Q: The target is acyl carrier protein from Enterobacteriaceae: MSVDDVKKSVFEILSEAKDIEISAINDDLLIEQLELDSLDLVEVVVMAKKKFGVTIVAEDFKDCVTVGHLCDIISKKKV

The starting antibody Fv, numbered sequentially along each chain, is: VH: QVQLVQSGAEVRKPGASTKVSCKASGYDFDDDFLHWVRQAPGQGLEWMGIIIQILDMTTYAQKLQGRVTMTRDTSTSTVYMELSSLRSEDTAVYYCARLGLFYHDPDDEDDYWGQGTLVTVSS VL: QSVLTQPSSVSGTPGQRVTISCSGSSSKRRRQSVNWYQQLPGTAPKLLIYGNNNRPSGVPDRFSGSKSGTSASLAISGLQSEDEADYYCAAAKGGDNWVVFGGGTKLTVL

Here is the predicted structure of the unmutated complex.
């Protein structure tokens, strides 16, 4: 799967969840600055499975600091 | 067609438990999530919790913490909701449902409700 | 605990436009987007509107939704007798209760 396709989907979810412009989202944006709640994270995980066939578990987020890291986790997971 | 078929009506005494089943068909059971919602006679809808099969996760409404458990059986594509320490105010129709409140794919139908299960708690 | 407040009842005559309000949702987060459900007597609820203003396939375009600030609204134009039902708003809230329903509004068609 393409990193660009994953980034598009992640950026759209974050934009809608946090009411921010897609142009304000980039790879370096810190996850903690977005103040994501458990519902936001579940939505990303469900999208990853349904759209890219990727199963993400809580352990995969252990070292996830930026939006770029989140996209990389999804992009690099085997189906 | 996605279908959610629930177990039949039950009568229970106060202090007992009830376990309602919801059998899913027409989609990939392991890749989805189901809510439970109840409705007391003449009252509104009350969210009880969600089981997220893809994450093997559950979370419950605060007022039901400690009394409700949601589980799954992948081999039969069935989720279960068990409510313990029943009280008369737990008399309600219990629905399993996929609510369209999280991720929405325009190509997917996101609103499925079981037919409901009446649980009556009486002494 | 977040509360979504709806009027207990509304009424209209056939052909009229009626609205049902739902207040208490957030103005700034898509997560606080409002869904609307119709419940005909003796049946399970059915989704009418998701994400404030989107209609699922099969829902007539005389049903519409909107949100302004913390108030959402369901509008039913060209009111028909079969629209007599209970209507619920709902939102995903996060925290202790991931989903909250409004108290419901009984629509009577006179």
């Amino acid at each position: 799967m393409s990193v660009d396709d994953v980034k598009k989907s992640v950026f759209e979810i974050l934009s809608e969840a946090k009411d921010i412009e897609i142009s304000a989202i980039n790879d370096d944006l810190l996850i903690e600055q977005l103040e994501l709640d458990s519902l936001d994270l579940v939505e990303v995980v469900v999208m990853a499975k349904k759209k890219f066939g990727v199963t993400i578990v809580a352990e995969d987020f252990k070292d996830c600091v930026t939006v770029g890291h989140l996209c990389d986790i999804i992009s690099k997971k085997k189906v | 067609q996605v279908q959610l078929v629930q177990s039949g009506a039950e009568v229970r005494k106060p202090g007992a438990s009830t376990k309602v089943s919801c059998k899913a068909s027409g989609y990939d059971f392991d890749d989805d999530f189901l809510h439970w919602v109840r409705q007391a006679p003449g009252q509104g809808l009350e969210w009880m919790g969600i089981i997220i099969q893809i994450l093997d996760m559950t979370t419950y409404a605060q007022k039901l913490q400690g009394r409700v458990t949601m589980t799954r059986d992948t081999s039969t594509s069935t989720v279960y909701m068990e409510l313990s320490s029943l009280r008369s105010e737990d008399t309600a129709v219990y629905y399993c449902a996929r609510l369209g409140l999280f991720y929405h794919d325009p190509d997917d139908e996101d609103d499925y409700w079981g037919q409901g299960t009446l649980v009556t708690v009486s002494s | 605990q977040s509360v979504l407040t709806q009027p207990s009842s509304v009424s209209g005559t056939p052909g009229q436009r009626v609205t049902i309000s739902c207040s208490g949702s957030s103005s700034k987060r898509r997560r606080q987007s409002v869904n609307w459900y119709q419940q005909l007597p003796g049946t399970a609820p059915k989704l009418l509107i998701y994400g404030n203003n989107n209609r699922p396939s099969g829902v007539p375009d005389r049903f519409s939704g909107s949100k302004s600030g913390t108030s959402a609204s369901l509008a039913i134009s060209g009111l028909q007798s079969e629209d007599e039902a209970d209507y619920y708003c709902a939102a995903a809230k996060g925290g202790d209760n991931w989903v909250v329903f409004g108290g419901g509004t009984k629509l009577t068609v006179l």

A: All structures and binding effects here come from computation, not measurement.

Q: The first candidate swaps VH Phe33 to Leu and VL Lys28 to Arg. Phe33 rests against target Val46, while Lys28 has no stable contact. Does it outperform the starting design?

A: No, they are predicted to perform alike, so neither swap stays. Leu33 only grazes Val46, Arg28 finds no partner, and VH Phe102 picks up target Glu43. The ring at VH 33 seems dispensable.

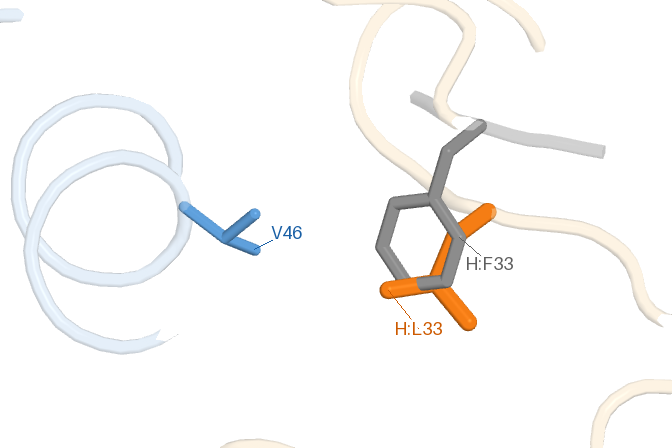
VH Phe33 to Leu beside target Val46, with the old side chain gray, the new one orange and the target blue. These views use one predicted model apiece and draw its polar contacts as dashes; the text goes by what most predictions agree on, which may be fewer bonds.

Q: Next come VH Tyr103 to Phe and VL Lys28 to Ser. Tyr103 lies against target Met47 and Lys50. Is binding up, down or flat?

A: Flat, as modelled. Phe103 meets target Val42, Glu43 and Val46 instead, perhaps trading one patch for a comparable one. Ser28, like the lysine, stays unengaged.

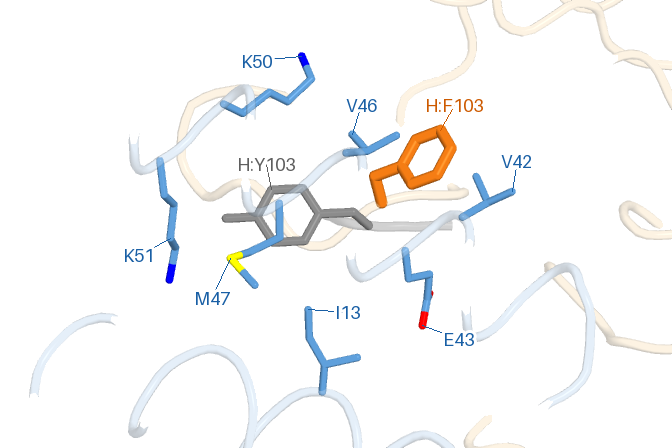
VH Tyr103 to Phe, with target Val42, Glu43, Val46, Met47 and Lys50.

Q: VH Ile54 just brushes target Val45. Can Ile54 to Val be regarded as beneficial?

A: No, it is predicted to be inconsequential. Val54 skims target Val45, Thr55, Ile56 and Val57, and VH Leu55 gains Val57. The lost methyl group apparently matters little.

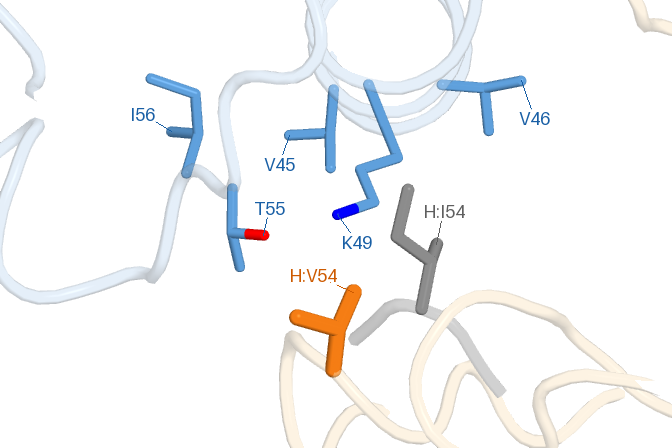
VH Ile54 to Val near target Val45, Thr55 and Ile56.

Q: Does swapping VH Phe33 to Pro, at the contact with target Val46, outperform the start?

A: Yes, predicted binding improves, making this the current lead. Pro33 keeps Val46, VH Asp28 gains a salt bridge to target Lys49, and VH Leu55 meets target Val57. Proline restricts the backbone, so it may settle CDR-H1 in a useful shape.

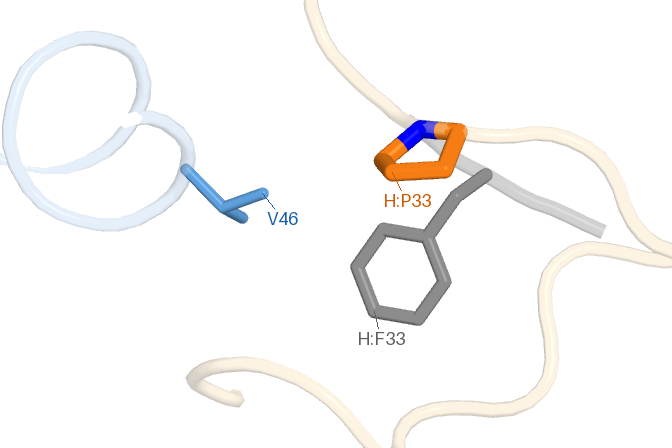
VH Phe33 to Pro beside target Val46.

Q: Now take VH Tyr103 to Ile with VL Gly94 to Asp. Tyr103 contacts target Met47, Lys50 and Lys51, with a backbone hydrogen bond to Lys50, and Gly94 grazes target Leu39. Up, down or flat?

A: Down, by prediction. Ile103 exchanges those contacts for a backbone hydrogen bond to target Glu43, and Asp94 sits near target Asp37. Lost aromatic packing, repulsion between the acids, or both could be responsible.

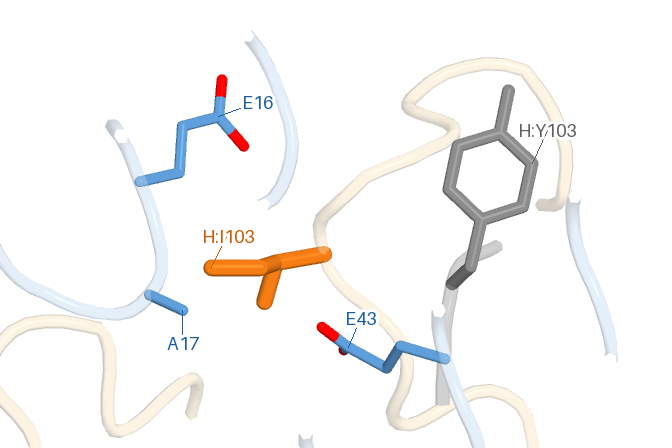
VH Tyr103 to Ile near target Glu16, Ala17 and Glu43, with the old binder overlaid on the new pose.

Q: Is VH Asp110 to Glu with VL Lys28 to Tyr beneficial? Asp110 forms a salt bridge with target Lys50, and Lys28 has no regular partner.

A: No, the computed effect is negligible. Neither new residue holds the target, but VH Asp108 now pairs with Lys50, which may compensate.

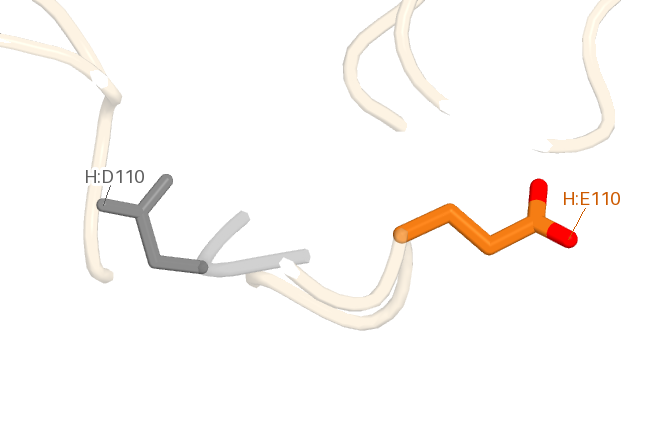
VH Asp110 to Glu, with the old binder overlaid on the new pose.

Q: Consider VH Leu101 to Gln with VL Arg31 to Tyr. Leu101 has no lasting contact, and Arg31 brushes target Glu16 and Ala17. Does this outperform the current lead?

A: No, it is predicted to underperform. Neither new side chain engages, and the pose shifts: VH Pro33 moves from target Val46 to Val42, and VH Asp32 loses its salt bridge to target Lys50. The contacts don't reveal which swap is responsible.

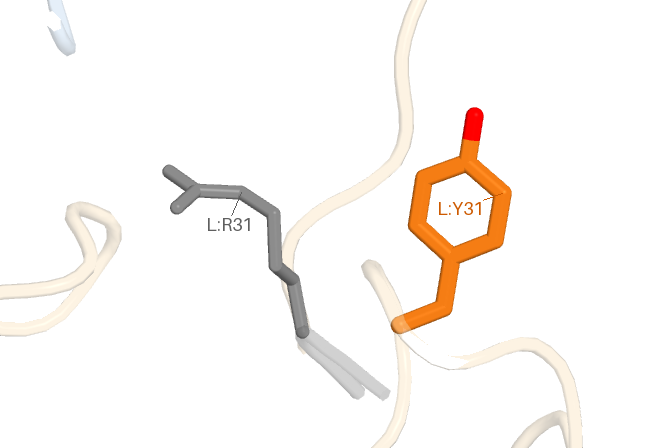
VL Arg31 to Tyr, with the old binder superimposed on the new pose.

Q: What about VH Ile54 to Val with VL Arg31 to Ala? Ile54 now leans on target Thr55, while Arg31 skims target Glu16 and Ala17. Up, down or flat?

A: Flat in the prediction. Val54 keeps Thr55 and Ala31 grazes Glu16, suggesting that the arginine contributes little in this pose.

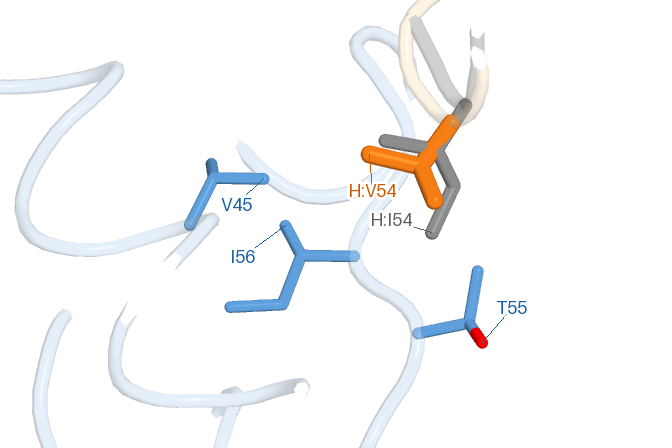
VH Ile54 to Val, with target Val45, Thr55 and Ile56.

Q: Can VH Asp31 to Asn with VH Leu101 to Asn be called beneficial? Asp31 lies against target Lys49 and forms a salt bridge with it, whereas Leu101 has no firm contact.

A: No, it is predicted to be severely detrimental. No reliable pose emerges, so new contacts can't be described. Removing the charge facing Lys49 is a plausible cause, but both candidates with a polar residue at VH 101 also fare poorly.

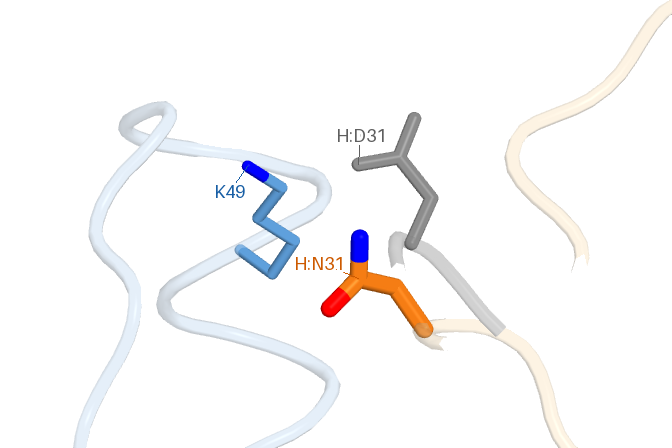
VH Asp31 to Asn, with target Lys49.

Q: The next candidate has VH Ile54 to Ser and VL Trp98 to Asn. Ile54 contacts target Thr55, and Trp98 covers target Ser38, Leu39 and Val42. Does it outperform the current lead?

A: Yes, it does in the model, and both swaps carry forward. Ser54 hydrogen-bonds to the backbone of target Ile56, while Asn98 hardly reaches Leu39. The binder repositions, bringing VH Pro33, Ile52 and Leu55 onto target Val42, Ser38 and Leu41 respectively, though VH Asp28 and Asp32 lose their salt bridges. A small hydroxyl may suit that loop's backbone, and removing tryptophan may allow the move, but neither effect is isolated.

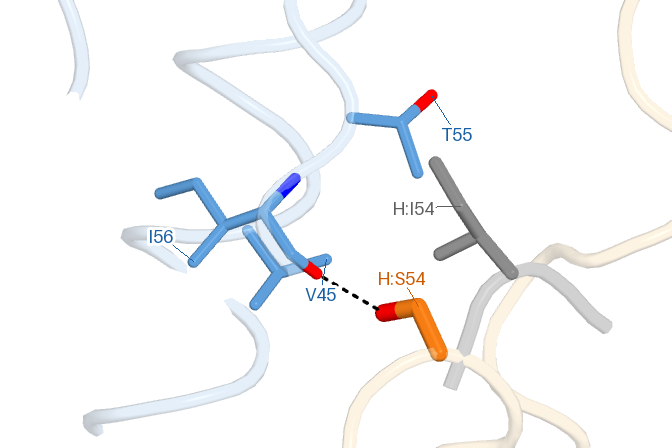
VH Ile54 to Ser, with target Val45, Thr55 and Ile56.

Q: Then come VH Asp31 to Gly and VH Leu55 to Gln. Asp31 pairs with target Lys49, and Leu55 nestles among target Leu41, Val45, Ile56, Val57 and Phe61. Up, down or flat?

A: Predicted binding is sharply down. Both positions lose their contacts, the pose changes, and VH Ser54 loses its hydrogen bond. Glycine cannot form a salt bridge, and polar glutamine probably suits that hydrophobic patch poorly; either could dominate.

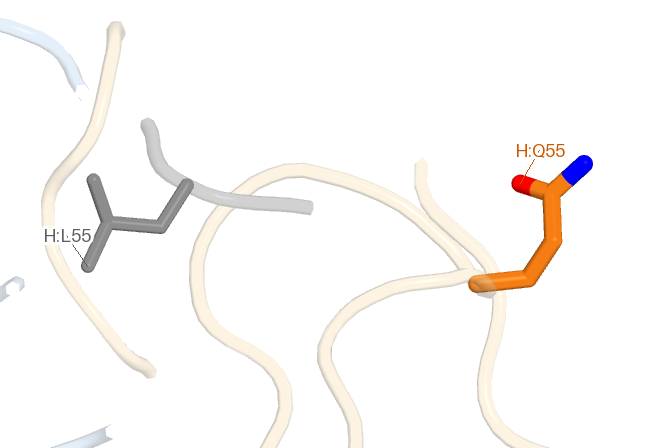
VH Leu55 to Gln, with the old binder overlaid on the new pose.

Q: Is VH Leu55 to Phe with VH Thr59 to Arg beneficial? Leu55 occupies that same patch, and Thr59 hydrogen-bonds to target Ser38.

A: No, it is computed to be strongly detrimental. Phe55 keeps the patch and adds target Ala58, while Arg59 touches Ser38 without the hydrogen bond. The binder shifts, separating VH Ile52 from Ser38 and VH Leu101 from target Glu43, and breaking the VH Ser54 hydrogen bond. Extra bulk at either position may displace its neighbors.

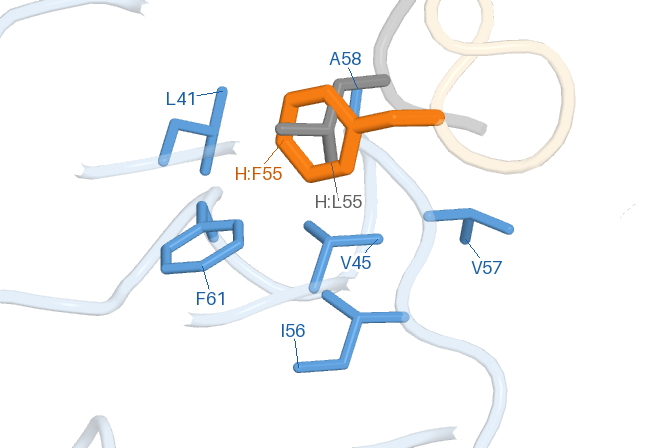
VH Leu55 to Phe among target Leu41, Val45, Ile56, Val57, Ala58 and Phe61.

Q: Take VH Asp108 to Ala with VL Arg29 to Tyr. Asp108 has a backbone hydrogen bond to target Lys50. Arg29 bonds to the backbone of target Ala17, near the like-charged target Lys18. Does this outperform the current lead?

A: No, it is expected to bind less well. Neither replacement keeps a contact, and VH His104 moves from its bond with target Glu16 to target Glu43 and Met47. The lost hydrogen bonds may outweigh any relief of repulsion.

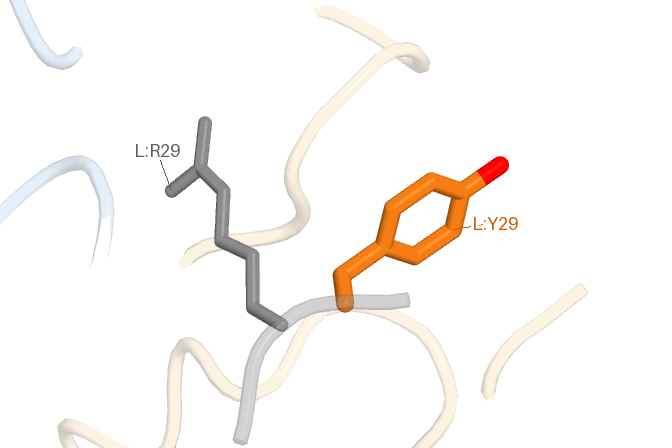
VL Arg29 to Tyr, with the old binder superimposed on the new pose.

Q: How about VH Tyr103 to Phe with VL Asn98 to Asp? Tyr103 now lies on target Glu16, Ala17 and Glu43, with a hydrogen bond to target Asp40 and a backbone one to Glu43. Asn98 grazes target Leu39. Up, down or flat?

A: Flat, as computed. Phe103 loses both bonds but keeps the packing and adds target Ile13, while Asp98 still grazes Leu39. The ring seems to matter more than its hydroxyl.

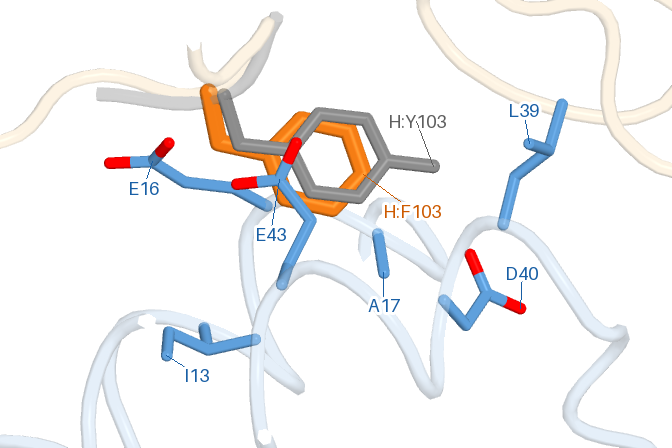
VH Tyr103 to Phe, with target Ile13, Glu16, Ala17, Asp40 and Glu43.

Q: Can VH His104 to Tyr with VL Ala92 to Gly be regarded as beneficial? His104 rests on target Glu16 with a backbone hydrogen bond, and Ala92 contacts target Leu39.

A: Yes, it is predicted to be beneficial and becomes the current lead. Tyr104 lies against target Ile13 and Met47, with a backbone hydrogen bond to target Glu43. Gly92 only skims Leu39, which VH Phe102 now covers. VH Pro106 meets target Lys50 and VL Arg31 pairs with Glu16, though VH Tyr103 loses its bond to target Asp40. The larger ring plausibly suits the nonpolar surface, but the glycine may contribute too.

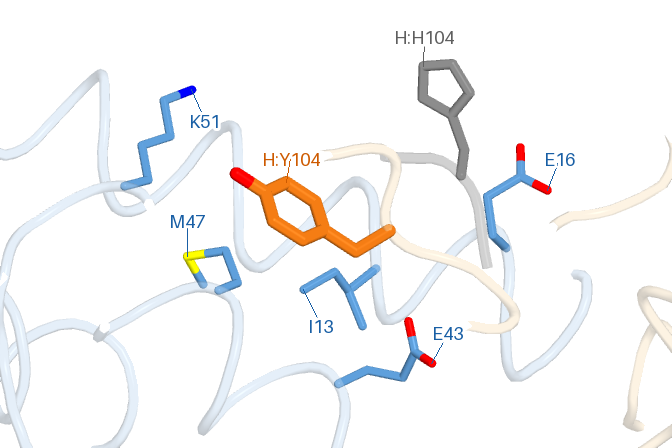
VH His104 to Tyr, with target Ile13, Glu16, Glu43 and Met47.

Q: Which design is best overall?

A: That one, predicted to bind far better than the start. It carries VH Pro33, Ser54 and Tyr104 with VL Gly92 and Asn98: VH: QVQLVQSGAEVRKPGASTKVSCKASGYDFDDDPLHWVRQAPGQGLEWMGIIIQSLDMTTYAQKLQGRVTMTRDTSTSTVYMELSSLRSEDTAVYYCARLGLFYYDPDDEDDYWGQGTLVTVSS VL: QSVLTQPSSVSGTPGQRVTISCSGSSSKRRRQSVNWYQQLPGTAPKLLIYGNNNRPSGVPDRFSGSKSGTSASLAISGLQSEDEADYYCAAGKGGDNNVVFGGGTKLTVL

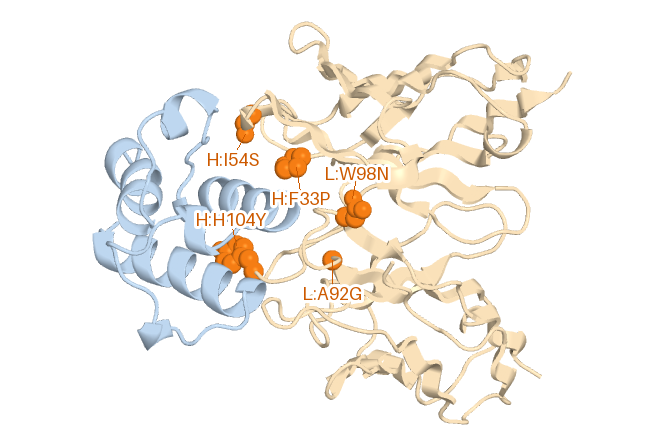
The final complex, with the target pale blue, the binder pale orange and side chains that differ from the start as orange spheres.

Q: What does this target want from a binder?

A: The predictions favor compact nonpolar side chains on its hydrophobic face: VH Pro33 on target Val42 and Val46, and VH Leu55 on target Val45, Ile56, Val57 and Phe61. Beside them, a small hydrogen-bonding residue at VH 54 reaches the backbone of target Ile56.

They also favor aromatic rings at VH 103 and 104, spanning target Ile13, Glu16, Ala17 and Met47 while the CDR-H3 backbone bonds to target Glu43. Acids meet the lysines: VH Asp31 pairs with target Lys49, and VH Asp108 and Glu109 with target Lys50. VL 28 tolerates varied side chains.

The modelled results argue against neutralizing VH Asp31 or Asp108, making VH 55 or 101 polar, enlarging VH 55 or 59, removing the ring at VH 103, or placing an acid near target Asp37. Each of these warnings comes from paired swaps, so the individual blame remains an inference.